A minibinder for a threonyl-tRNA synthetase editing domain-containing protein

The target is a threonyl-tRNA synthetase editing domain-containing protein from Gammaproteobacteria.

Target sequence: MKLLVFHAKSFRFEPEKRSSELGPEAPPPGSSEITDALVAFVHCEPRDANRRDAVIKQAVKYFEWLSRKRELSKFLLHSFAHLDEERAPPEVALDLLGTLAEQLRGKGFEVLETPFGWSLSWTLATPGHPHAKTFKVL

Starting binder: GDEIEFKIEFTPGDKYTLKLTVEEGGKIIKEKELTEDEISPKVFRQFIELMDNPDLSEEEFKELIRRQ

A model of the two together, with the target as the first chain:
Amino acid sequence: MKLLVFHAKSFRFEPEKRSSELGPEAPPPGSSEITDALVAFVHCEPRDANRRDAVIKQAVKYFEWLSRKRELSKFLLHSFAHLDEERAPPEVALDLLGTLAEQLRGKGFEVLETPFGWSLSWTLATPGHPHAKTFKVL
Amino acid sequence: GDEIEFKIEFTPGDKYTLKLTVEEGGKIIKEKELTEDEISPKVFRQFIELMDNPDLSEEEFKELIRRQ
């Protein structure tokens, strides 16, 4: 699993088109913007299917550490399969993202998810500091 | 000094586009737009990894962005 995480001053998205049968027929109602949050671009890898519980545990620990280090308690999770040439099957990615969101919420974090299986437009505003982003391979 | 802010805009389509905007004190100092044909996963990742270099000073980071 590859995690590209930003300190987002703002992140805004619009669902444009349903891109997968795994996506809902209509985009879920709710917030299309988050501010002062950790925005995670999550690239699920083929090997993640064989170590699901381990990779989820490692990701939750990493997000908890980032939350403390950056003093941010809000997350947005976005499935973003553009960080490498190989990617997990979509059903594996859907399960991993959903479980990550559920476990982070269970720890008291506010978590927004972009709609899985939808093509999105989005805009990210992030500070130009070297520490405003991290890249992690789990 | 004036704050540096990055804006990354993703537009989906048959071929997606990425627009990077660099602002200093609310003024645009650089813009670059790339289409999917100009971007590979490695190029995108390398660009993001450059932005995530903790050893760069703010001045060095501004200079690298101006050269992109």

Every structure and binding outcome here is a computational prediction, and none comes from an experiment.

With F6Y + L56E, affinity for the target will probably stay about the same. Binder F6, on the first strand, makes a backbone hydrogen bond with target T126 and rests against G128, and tyrosine does both as well. Backbone pairing does not directly involve the side chain, which may be why the extra hydroxyl is tolerated. Binder position 56, in a loop, has no lasting contact with the target as leucine or glutamate. The starting design remains the current lead.

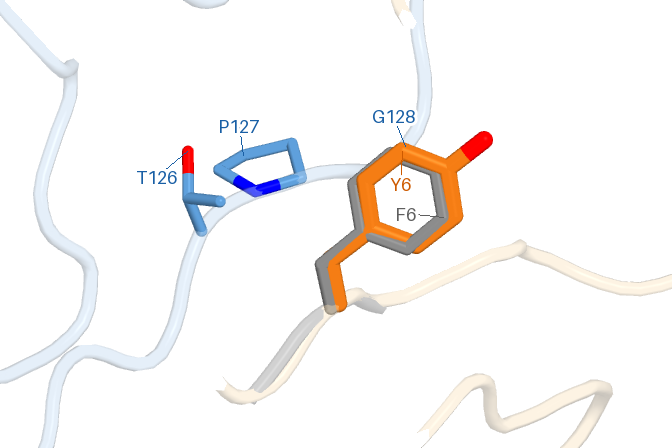
F6Y beside target T126, P127 and G128, with the old side chain in gray, the new one in orange and target residues in blue. Dashes in these pictures mark polar contacts in a single prediction; the description keeps to bonds found in a majority of the models.

The expectation is that T17I + K32Y strengthens binding. These positions lie on the binder's second and third strands, and neither holds a contact with the target before or after. The small rearrangements elsewhere do not explain the gain. Isoleucine and tyrosine both suit β-strands, so they may steady the binder's own sheet, but their effects cannot be separated. This mutant becomes the current lead.

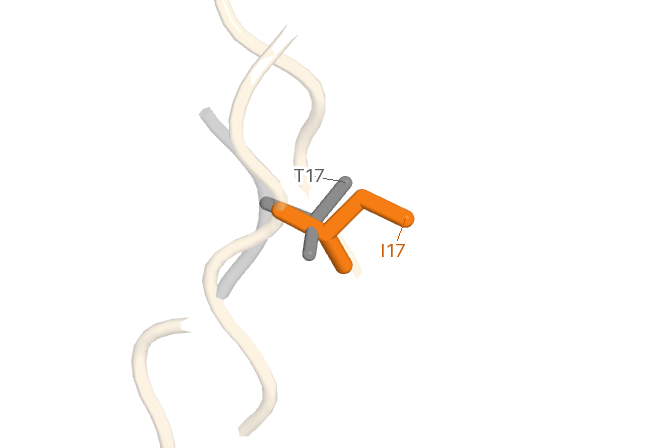
T17I, with no target residue near enough to be drawn.

For the L18I mutant, predicted binding is weaker than that of the current lead. Binder L18 reaches from the second strand to target W122, and isoleucine loses that contact. The two side chains are equal in size and similarly hydrophobic, but isoleucine branches closer to the backbone. The likely lesson is that meeting the tryptophan depends on shape as well as greasiness. L18 stays.

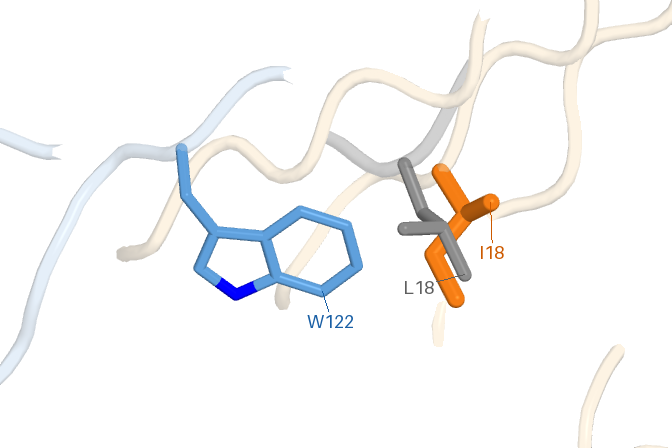
L18I next to target W122.

Carrying P41N, the design is probably a weaker binder than the current lead. Binder P41, in the first helix, nestles against the target loop formed by H82, L83, D84 and E85. Asparagine keeps only the contact with E85. Proline's compact, rigid ring seems to fit this loop in a way that a flexible polar side chain does not, and the edit is dropped.

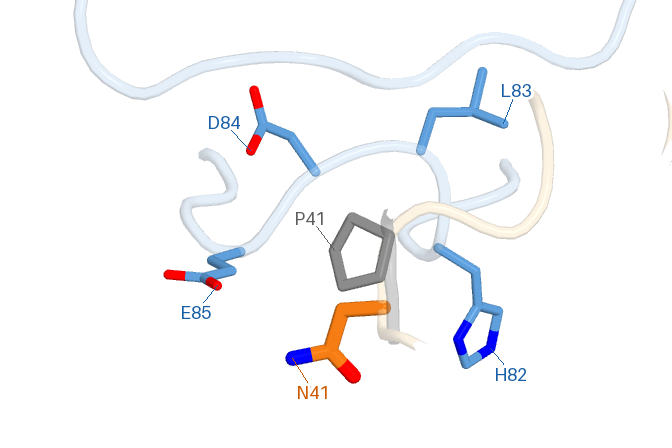
P41N against target H82, L83, D84 and E85.

If you make E5K + D52V in this binder, predicted binding drops sharply. Each edit removes a salt bridge: binder E5 on the first strand pairs with target K9, and binder D52 on the helix pairs with target K133. The new lysine only grazes target T126 and G128, while the valine just brushes P130 and K133. Losing acidic partners for the target's lysines is a plausible cause, though this mutant alone cannot say which loss matters more. Neither edit is kept.

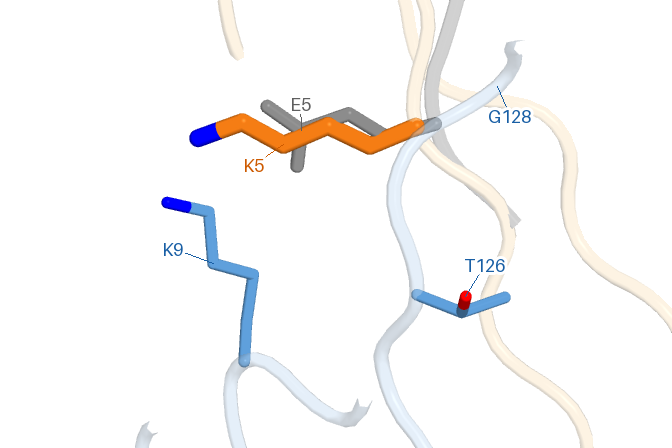
E5K with target K9, T126 and G128.

For E5K + E9N, the predicted call is no real difference. The salt bridge to target K9 disappears again, while binder position 9, also on the first strand, keeps its contact with target T123 and adds a hydrogen bond to it as asparagine. Since E5K is tolerated here, suspicion for the previous drop falls on D52V. That remains an inference, because the new hydrogen bond could be hiding a cost of E5K. The current lead is unchanged.

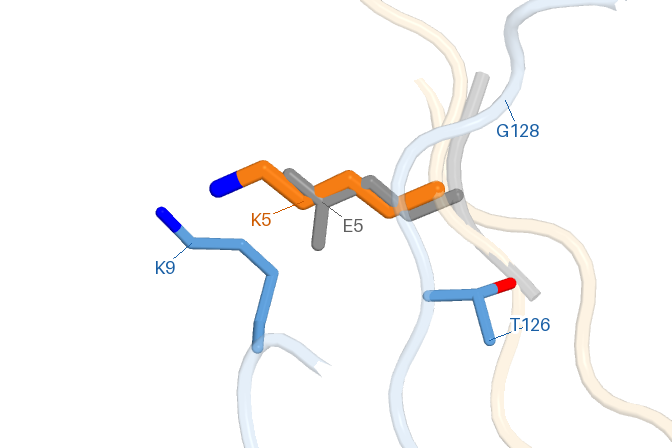
E5K, made here alongside E9N, with target K9, T126 and G128.

With F6I + F10Y, affinity will probably fall a long way. Both positions are on the binder's first strand. Isoleucine keeps the backbone bond to target T126 and the contacts with T126 and G128, and tyrosine keeps the backbone bond and side-chain contact with target W122. Binder R45 does come close to the like-charged target K2, but the contacts offer no clear explanation for so large a loss. Neither edit can be singled out, and both are discarded.

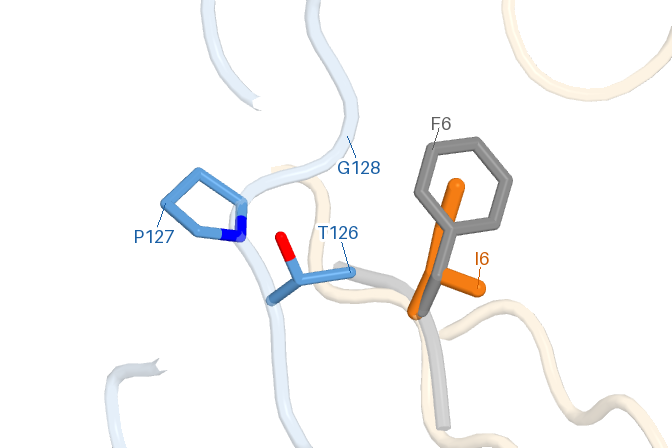
F6I beside target T126, P127 and G128.

The expectation is that P41M + D52S weakens binding. Methionine at binder position 41 touches only H82 of the target loop that proline covers. Serine at position 52 still lies against target K133 but has no charge for a salt bridge. Binder F44 also loses touch with target L4 and L83. Either edit could be responsible, and the result agrees with the earlier losses involving these positions. P41 and D52 stay.

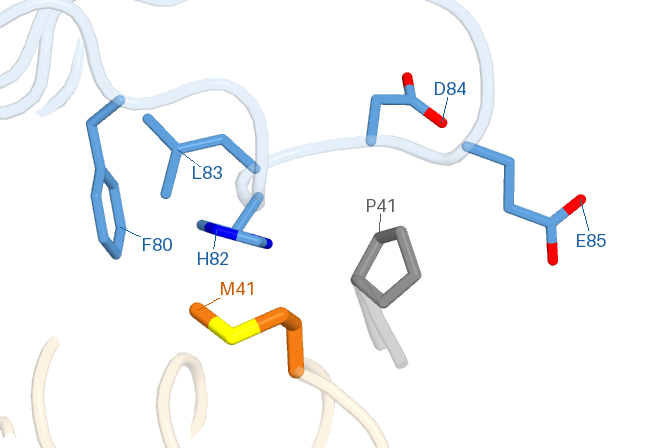
P41M with target F80, H82, L83, D84 and E85.

For the I39L + R45F mutant, modelled binding is stronger than that of the current lead. Binder I39, in the loop before the helix, has no stable target contact, whereas leucine there lies against target H82 and forms a hydrogen bond involving the backbone. On the helix, binder R45 only skims target L83, while phenylalanine settles against both L83 and F135. An aromatic ring seems a more natural partner for these hydrophobic residues than a charged group. Both edits add contacts, so neither gets sole credit, and the pair enters the current lead.

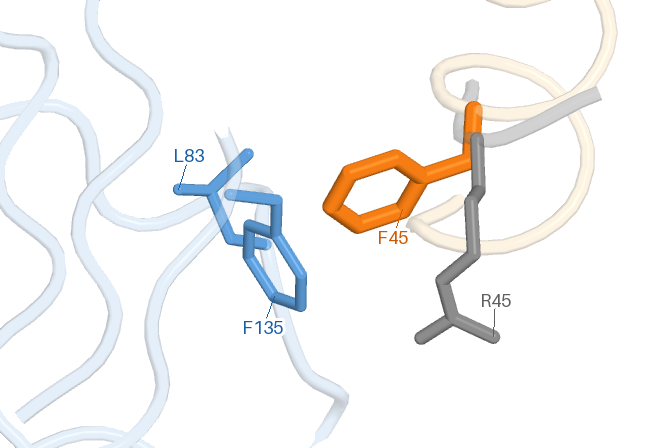
R45F beside target L83 and F135.

Carrying I8R, the design is probably a stronger binder than the current lead. Binder I8 touches target F6 and W122 and pairs its backbone with L124. Arginine instead pairs with W122, lies against that residue and hydrogen-bonds to the backbone of target L120.

The pose shifts with it, as the binder's first strand slides two residues along the target's strand. Binder D2 now pairs with target G128, I4 with T126 and F6 with L124, and binder E5 gives up its salt bridge to target K9. The ring of binder F6 inherits the hydrophobic site at target F6 and W122, while binder F10 moves to target E16 and S119 through S121. The gain may therefore come from the whole new register as much as from arginine itself. I8R joins the current lead.

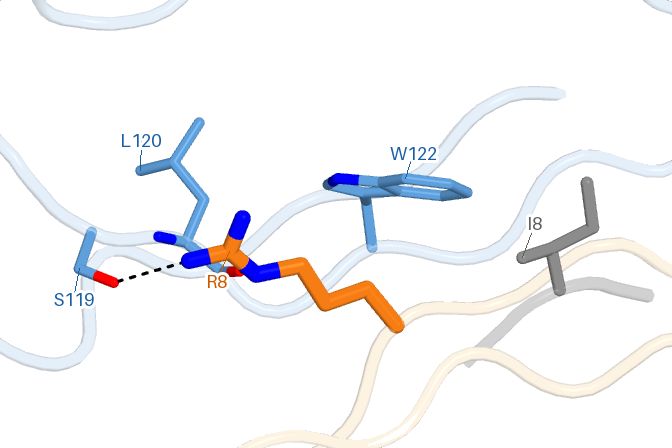
I8R near target S119, L120 and W122, with the old binder laid onto the new pose.

If you make F44Y in this binder, predicted binding goes down steeply. Binder F44 projects from the helix into a hydrophobic patch of target L4, F80 and L83. Tyrosine keeps F80 and picks up H82 but loses L4 and L83, and binder L18 parts from target W122. The only chemical change is a hydroxyl, which probably finds too little room or no suitable polar partner here. F44 stays.

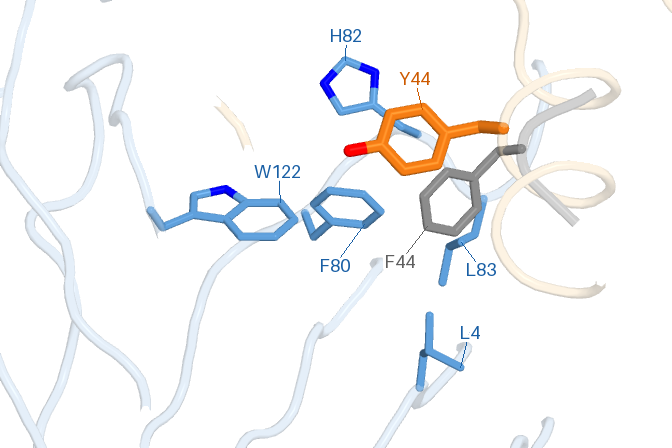
F44Y among target L4, F80, H82, L83 and W122.

For E33Q + I48L, the predicted call is about even. Binder position 33, on the third strand, makes no persistent target contact with either side chain. On the helix, binder I48 touches target L4 and K133, and leucine retains L4 alone. This site appears to accept a swap between similar hydrophobic residues more readily than position 18 does. The current lead is unchanged.

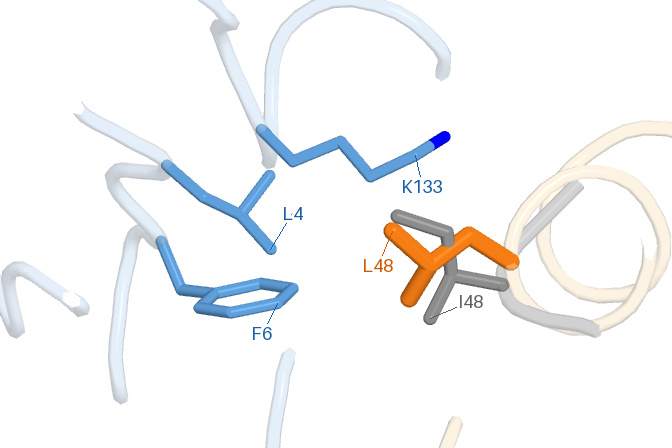
I48L with target L4, F6 and K133.

With F6Y + F44Y, affinity will probably decrease greatly. In the shifted register, binder F6 lies against target F6, W122 and L124. Tyrosine keeps the last two and the backbone pairing, trades target F6 for T126, and hydrogen-bonds to K133. Binder Y44 holds on to target L4, F80 and L83 this time, so losing those contacts cannot be the whole reason it is disfavored, and the cost of burying a hydroxyl remains plausible. Because F44Y alone causes a large predicted drop, this mutant says little about F6Y. Neither edit is kept.

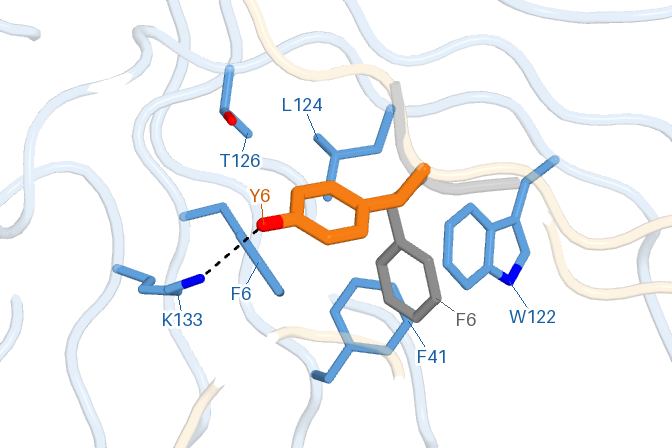
F6Y among target F6, F41, W122, L124, T126 and K133.

The expectation is that F6E + Y16R weakens binding severely. The mutant cannot be placed reliably on the target, so there are no new contacts to read. In the current lead, binder F6 fills the site at target F6, W122 and L124, while binder Y16 on the second strand only grazes target H82. Putting a negative charge into that hydrophobic site is the likelier cause, although Y16R may contribute. Both edits are dropped.

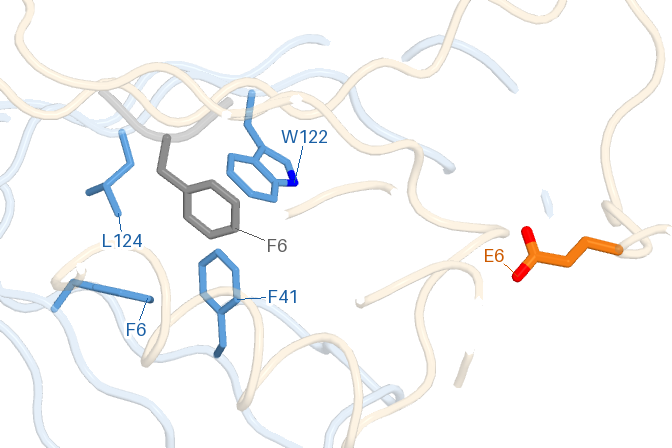
F6E near target F6, F41, W122 and L124, with the mutant laid onto the earlier design's pose.

For the R8I + F45Y mutant, predicted binding is weaker than that of the current lead. Restoring isoleucine restores the old register: binder position 8 pairs with target L124 again and loses its hydrogen bond to L120, binder I4 returns to target G128, and binder E5 regains target K9. Tyrosine at binder position 45 keeps target L83 and F135 and adds a hydrogen bond to the L83 backbone. Undoing I8R could account for the loss, given its earlier benefit, but F45Y is not tested alone. R8 and F45 stay.

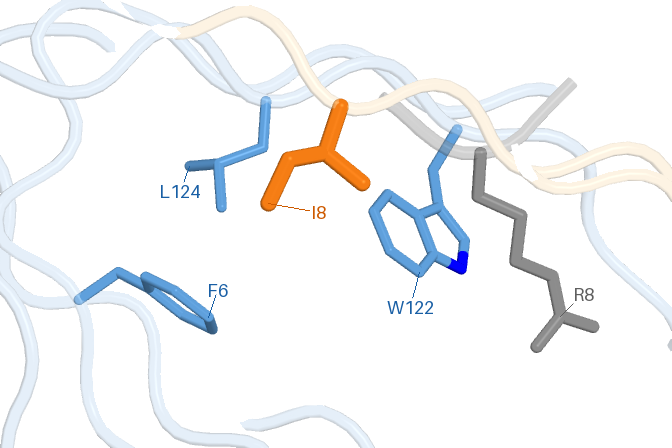
R8I near target F6, W122 and L124, with the old binder laid onto the new pose.

Carrying D2Y + I4F, the design probably binds about as well as the current lead. Near the binder's N-terminus, position 2 keeps its backbone bond to target G128, and position 4 keeps its own to T126. Phenylalanine still touches G128 but no longer rests against T126. This end of the strand seems to rely mainly on its backbone, so larger rings bring no evident benefit and are not adopted.

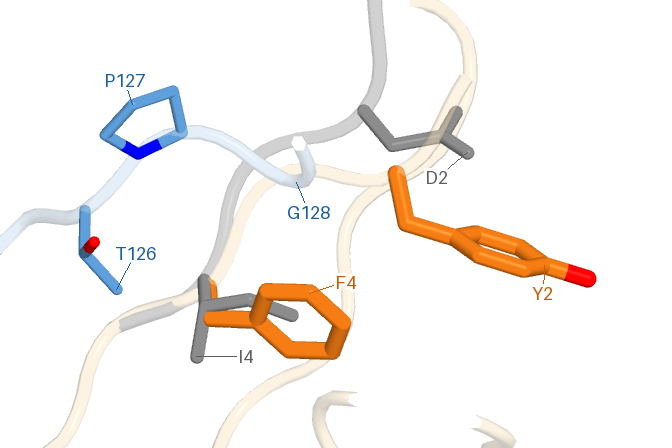
I4F and D2Y beside target T126, P127 and G128.

The best design overall carries I8R + T17I + K32Y + I39L + R45F. It has a confidently modelled interface and is predicted to bind far better than the starting design.

Final binder: GDEIEFKREFTPGDKYILKLTVEEGGKIIKEYELTEDELSPKVFFQFIELMDNPDLSEEEFKELIRRQ

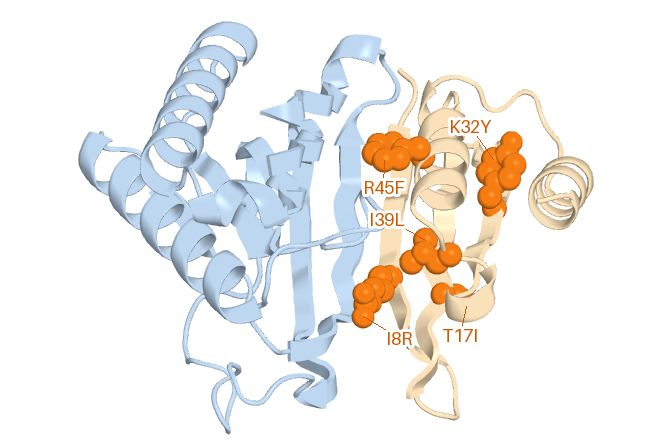
The whole final complex, with the target in pale blue, the binder in pale orange and side chains that differ from the start as orange spheres.

Against this target, the predictions favor a binder strand that pairs backbone to backbone with target W122, L124, T126 and G128, in the register that comes with arginine at binder position 8. In that register, they favor phenylalanine at binder position 6 for the hydrophobic site at target F6, W122 and L124, with binder L18 kept against W122. Binder positions 2 and 4 appear tolerant. Binder I17 and Y32 help as a pair without holding any target contact.

Along the helix and the loop before it, the predictions favor proline at binder position 41 against target H82 through E85, and phenylalanine at 44 against target L4, F80 and L83. They also favor the pair of L39 at target H82 and F45 at target L83 and F135, isoleucine or leucine at 48, and probably an acidic residue at 52 for target K133. The edits to avoid are tyrosine at binder position 44, isoleucine at 18 and replacements for P41. Less certainly, since these changes only appear in pairs, the predictions also argue against placing a charge at binder position 6 or removing the one at 52.